# Substitutions in a minibinder for a Perkinsus Mei2-like protein

The target is a Mei2-like C-terminal RNA recognition motif domain-containing protein from Perkinsus.

Target sequence: MPLTAHVGRLQLDEGPLNRPLNRGKDVSNSGEGKTTVMIKRIPRTYTVAMLRDELEAACPMMKDGGYDLLYLPVDTAKISNRGYAFVNFTSHECLCAFVASMRNRPWQRFSPGSKRCAEIYFAHIQGREETIRNVDPTGSKNTTSPAYQSIGDENVWVMGFNIEPELTMLGAHPQLGLGWVPPPRVR

Starting binder sequence: MSKEELYQEFERWLFENYPGLYEGQPDPDVKRAYDVFKEQVKEAGLDLSDDEVRFLFLYSLDRYEDSFA

Nothing here is measured in a laboratory: all structures and effects on binding are computed predictions.

## Helix 3 and the target's loops

Q: The starting binder is the first baseline, the design to beat. Its L58 rests against target T45, I79 and S80. How does L to F at position 58 alter recognition?

A: Predicted recognition worsens sharply, and no reliable bound arrangement emerges. The aromatic ring is probably too bulky for the space between these loops.

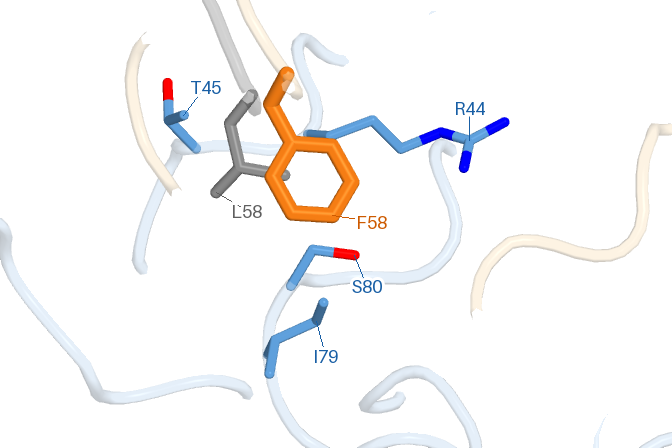
L to F at position 58, with the old side chain gray, the new one orange and target R44, T45, I79 and S80 blue. In every panel, a dashed line is a polar contact in that particular model; a bond that most other predictions lack is treated as absent in the text.

Q: Binder R54 touches target I79 and I163 and hydrogen-bonds to the I79 and E164 backbones. Binder D62 touches target P43, R44 and F110, with hydrogen bonds to the R44 backbone and, through its own backbone, to R116. Does R to K at position 54 with D to L at position 62 impair binding?

A: Yes, predicted binding is severely impaired, leaving the binder's placement uncertain. Either substitution could cost hydrogen bonds, so neither takes the blame alone.

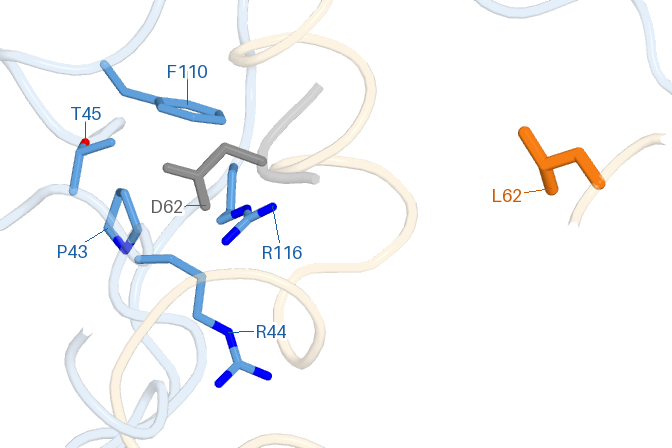
D to L at position 62, overlaid on the earlier pose beside target P43, R44, F110 and R116.

Q: Binder E11, in helix 1, has no lasting target contact, while L58 meets target T45, I79 and S80. Does a candidate with E to N at position 11 and L to F at position 58 outperform the baseline?

A: No, it is predicted to underperform badly and finds no dependable fit. F58 does this alone too, so little can be learned about N11.

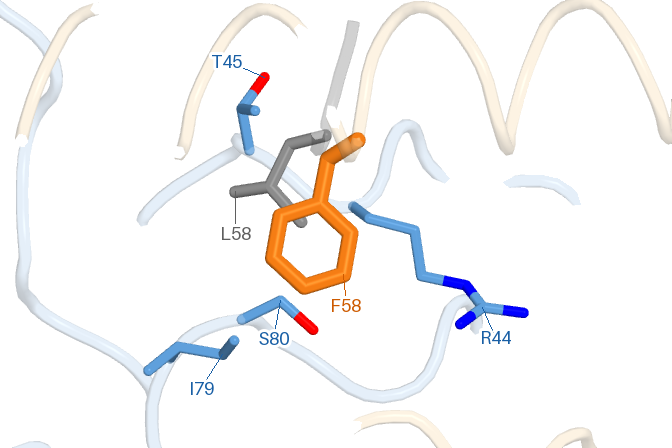
L to F at position 58, among target R44, T45, I79 and S80.

Q: Binder E52 lies against target M169 and H173, hydrogen-bonding to the latter. If we swap E to Y at position 52, does the binder hold on any differently?

A: Not really; the predicted hold is about the same, and the baseline stays. Y52 keeps the M169 contact but loses H173, suggesting that the hydrogen bond is dispensable.

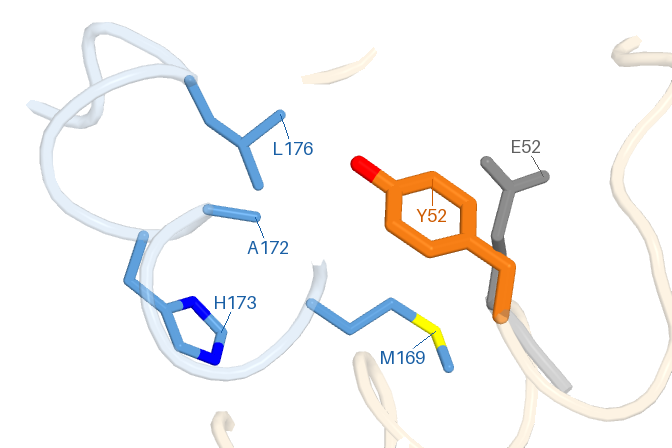
E to Y at position 52, near target M169, A172, H173 and L176.

Q: Binder D62 sits against target P43, R44 and F110. How does D to Y at position 62 alter recognition?

A: Modelled recognition becomes much worse, with no convincing docking. Tyrosine is probably too large to reproduce aspartate's hydrogen bond to the target backbone.

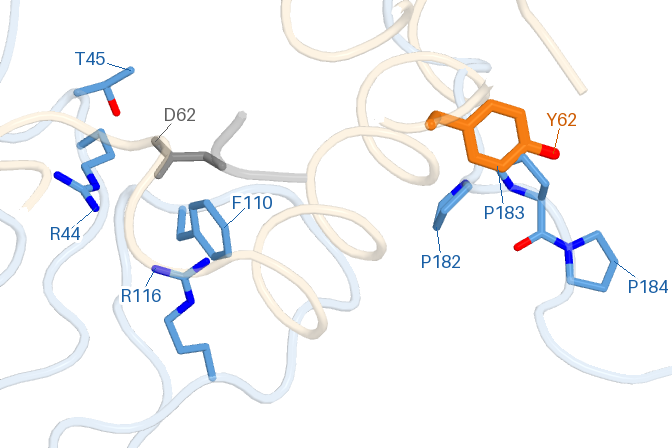
D to Y at position 62, overlaid on the earlier pose near target R44, T45, F110 and R116.

Q: Binder D62 hydrogen-bonds to the backbone of target R44. Does D to H at position 62 impair binding?

A: Yes, predicted binding suffers greatly, and the new contacts are uncertain. Histidine is polar, but its ring may put the bonding atoms in unsuitable places.

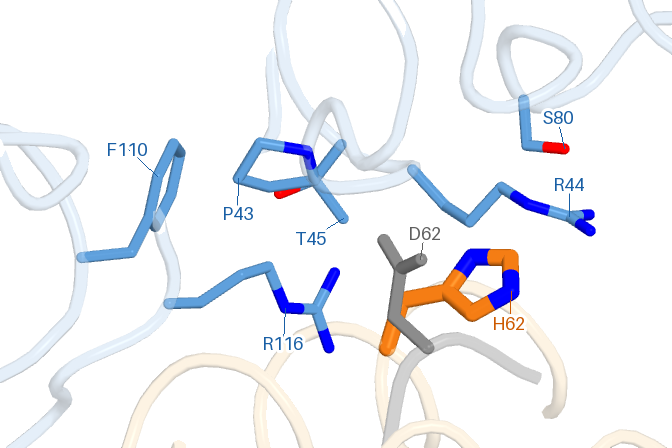
D to H at position 62, beside target P43, R44, T45, F110 and R116.

Q: Binder L61 only grazes target R44. Is it fair to say that D in place of L at position 61 outperforms the baseline?

A: No, the candidate falls far behind in the prediction and has no clear placement. Although an arginine is nearby, aspartate may sacrifice useful nonpolar packing, and it favors a helix less than leucine does.

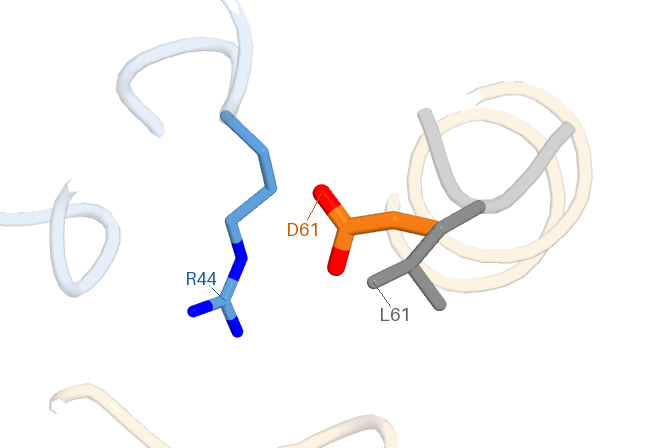
L to D at position 61, overlaid on the earlier pose next to target R44.

Q: Binder L56 makes no consistent contact with the target. If we swap L to E at position 56, does the hold change?

A: Yes, the binder is predicted to lose much of its hold, with no settled position. Target contacts do not explain this; the leucine may support the binder's own fold.

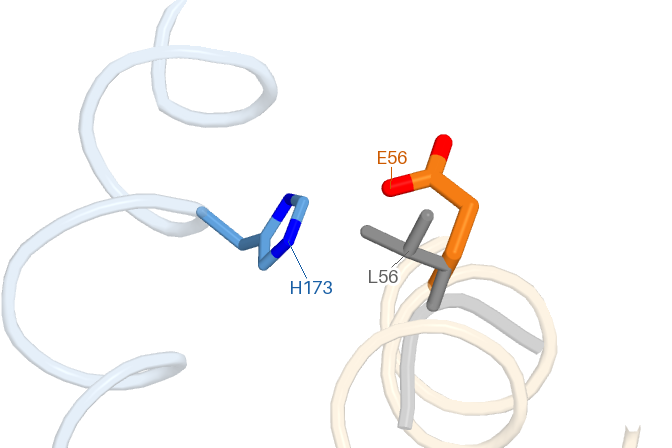
L to E at position 56, overlaid on the earlier pose with target H173.

## The start of helix 2

Q: Binder P26 has no regular target partner, and P28 just brushes target R44. How do P to F at position 26 and P to K at position 28 alter recognition?

A: Predicted recognition improves, and both substitutions enter the baseline. F26 lightly touches target R44, while K28 has no lasting contact. The binder shifts: its D27 meets target D75 and its E65 forms a salt bridge with target R116, while its V30 and R54 stop packing against target I79. Removing prolines may let the helix settle differently, but the two effects cannot be separated.

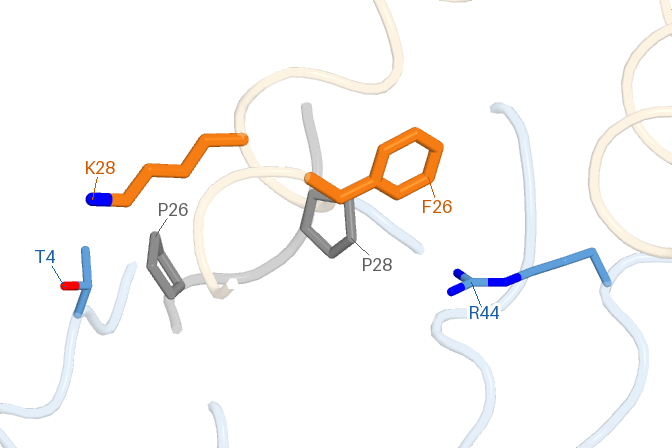
P to F at position 26 and P to K at position 28, with the old binder overlaid on the new pose near target T4 and R44.

## Helix 3 beside target R44 and S80

Q: In this baseline, binder L58 leans on target S80. Does L to F at position 58 impair binding here?

A: Yes, modelled binding again drops steeply, without a trustworthy pose. The shift apparently opens no room for a ring.

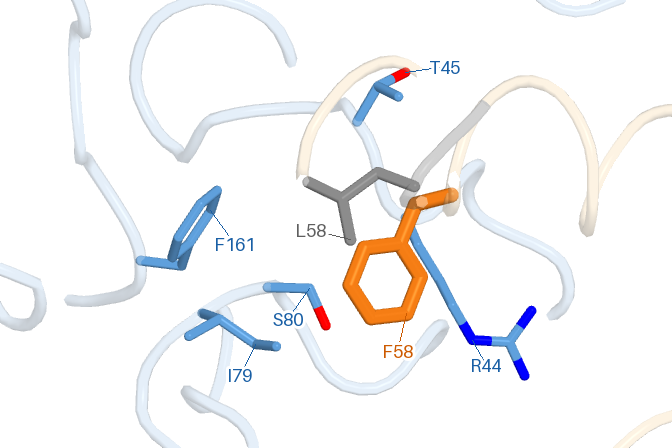
L to F at position 58, amid target R44, T45, I79, S80 and F161.

Q: Binder D62 now adds hydrogen bonding with target T45 and a salt bridge with target R116 to its earlier contacts. Does the candidate with D to H at position 62 outperform the baseline?

A: No, its predicted performance is far poorer, and it cannot be placed reliably. Histidine seems to fit this polar site badly in both backgrounds.

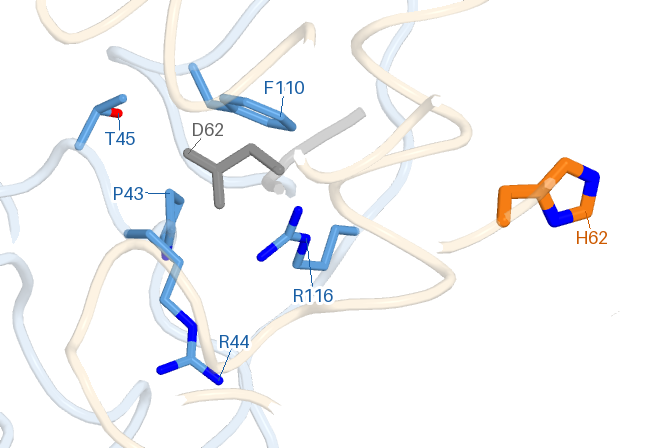
D to H at position 62, overlaid on the earlier pose among target P43, R44, T45, F110 and R116.

Q: Binder L61 now rests against target R44. If we swap L to E at position 61, does the binder hold on differently?

A: Yes, its expected hold is much weaker, with no well-defined complex. Glutamate suits helices better than aspartate, so their shared result points to lost nonpolar packing or an unwelcome negative charge.

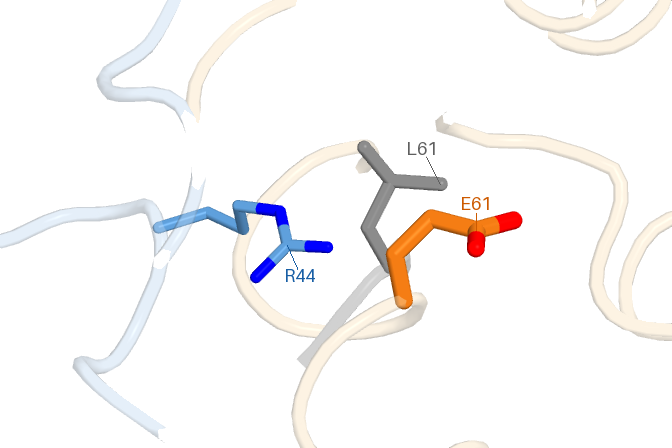
L to E at position 61, beside target R44.

Q: Binder L58 contacts target S80. How does L to Y at position 58 alter recognition?

A: Predicted recognition deteriorates greatly, and the bound arrangement is unresolved. Tyrosine probably crowds the site as phenylalanine seems to, with no rescue from its hydroxyl.

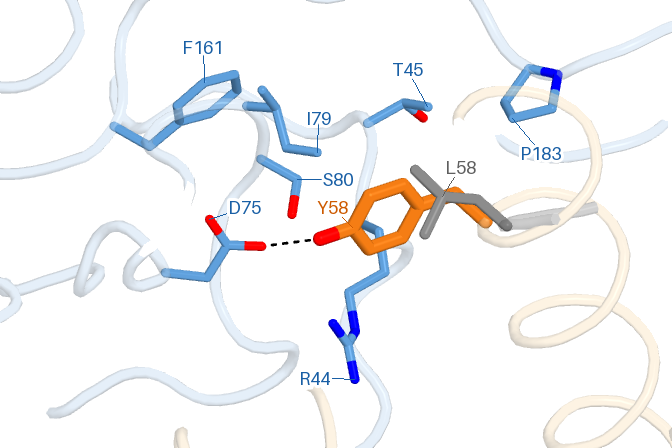
L to Y at position 58, near target R44, T45, I79, S80 and F161.

Q: Binder D62 touches target P43, R44 and F110, hydrogen-bonds with R44, T45 and R116, and pairs its charge with R116. Does D to N at position 62 impair binding?

A: No, it improves predicted binding and joins the baseline. N62 keeps the P43 contact and hydrogen bonds to the R44 backbone, T45 and, through its own backbone, R116. It gives up the salt bridge, the T45 backbone bond and packing against R44 and F110. The binder moves, bringing its A69 against target K115 and R116. Asparagine is close to aspartate in size, so compact shape and hydrogen bonding appear to matter more than charge.

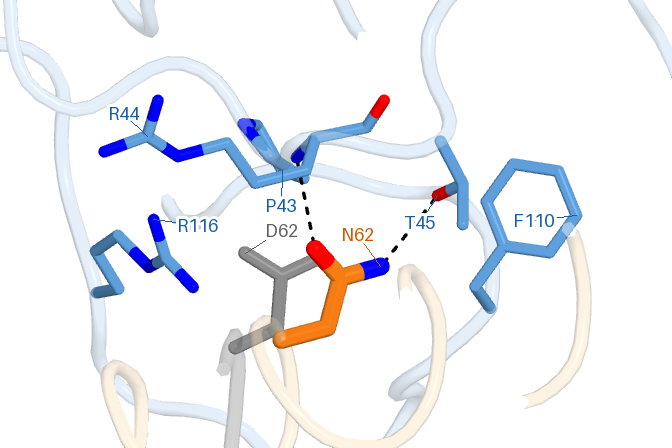
D to N at position 62, with target P43, R44, T45, F110 and R116.

## Helices 2 and 3 across the interface

Q: Binder A33, in helix 2, has no persistent target contact. Does the candidate with A to M at position 33 outperform the baseline?

A: Yes, it is predicted to bind better and becomes the baseline. M33 has no persistent target contact either, but the pose changes. Binder D51, L58 and Y59 gain contacts with target P165, T45 and F110, respectively. Binder E23 loses a salt bridge to target K40, and binder F55 and A69 leave target M169 and K115. The benefit is presumably indirect, perhaps through packing within the binder.

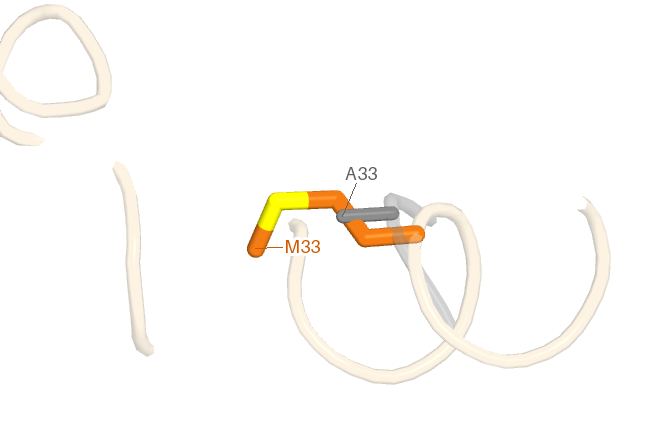
A to M at position 33, with no target residue close enough to draw.

Q: Binder F26 now lies against target R44 and S80, and binder L58 against target R44, T45, S80 and F161. If we swap F to M at position 26 and L to R at position 58, does the hold change?

A: Yes, the predicted hold weakens greatly, so neither substitution is kept. M26 has no steady target partner. R58 retains R44, S80 and F161 and hydrogen-bonds to the target I79 backbone, but loses T45. As the pose shifts, binder D27 parts from target T76 and the like-charged D75, and binder D51 from target P165. The lost ring, a long charged side chain in a snug site, or both could be responsible.

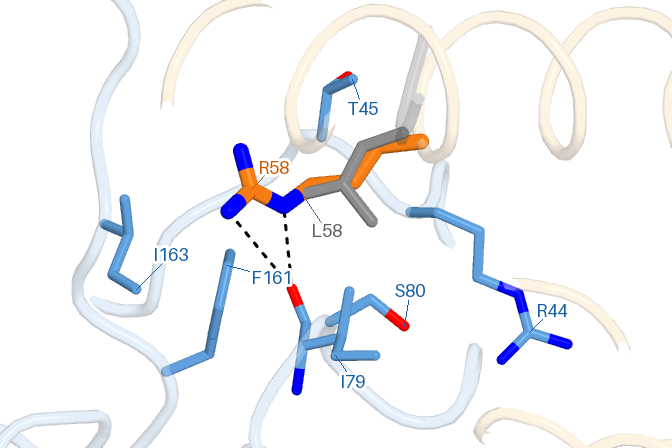
L to R at position 58, among target R44, T45, I79, S80, F161 and I163.

## The interface as a whole

The best design carries F26, K28, M33 and N62, and is predicted to bind far better than the starting binder, with a confidently modelled interface.

Final sequence: MSKEELYQEFERWLFENYPGLYEGQFDKDVKRMYDVFKEQVKEAGLDLSDDEVRFLFLYSLNRYEDSFA

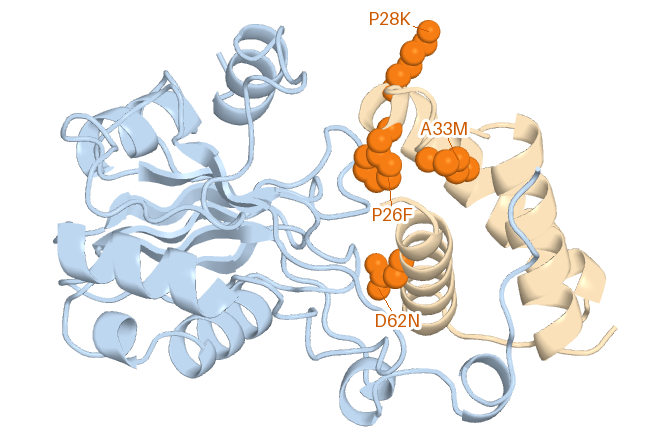
The final complex, with the target pale blue, the binder pale orange and side chains that differ from the start as orange spheres.

The predictions favor a binder whose helix 3 carries much of the interface. Position 58 prefers leucine, fitted among target R44, T45, S80 and F161. Position 61 prefers leucine against target R44, and position 62 a compact hydrogen-bonding side chain, with asparagine ahead of aspartate. Nearby, binder F55 and Y59 cover target F110, while binder E65 and D66 pair with target R116. On helix 2, V30, K31 and Y34 gather around target I79. These surrounding contacts are modelled but untested by substitution.

The predictions also favor F26 and K28 together over the prolines, and methionine at position 33, while position 52 accepts glutamate or tyrosine. They disfavor aromatic rings at positions 58 and 62 and acidic replacements for the leucines at 56 and 61, even where a target arginine seems to offer a partner.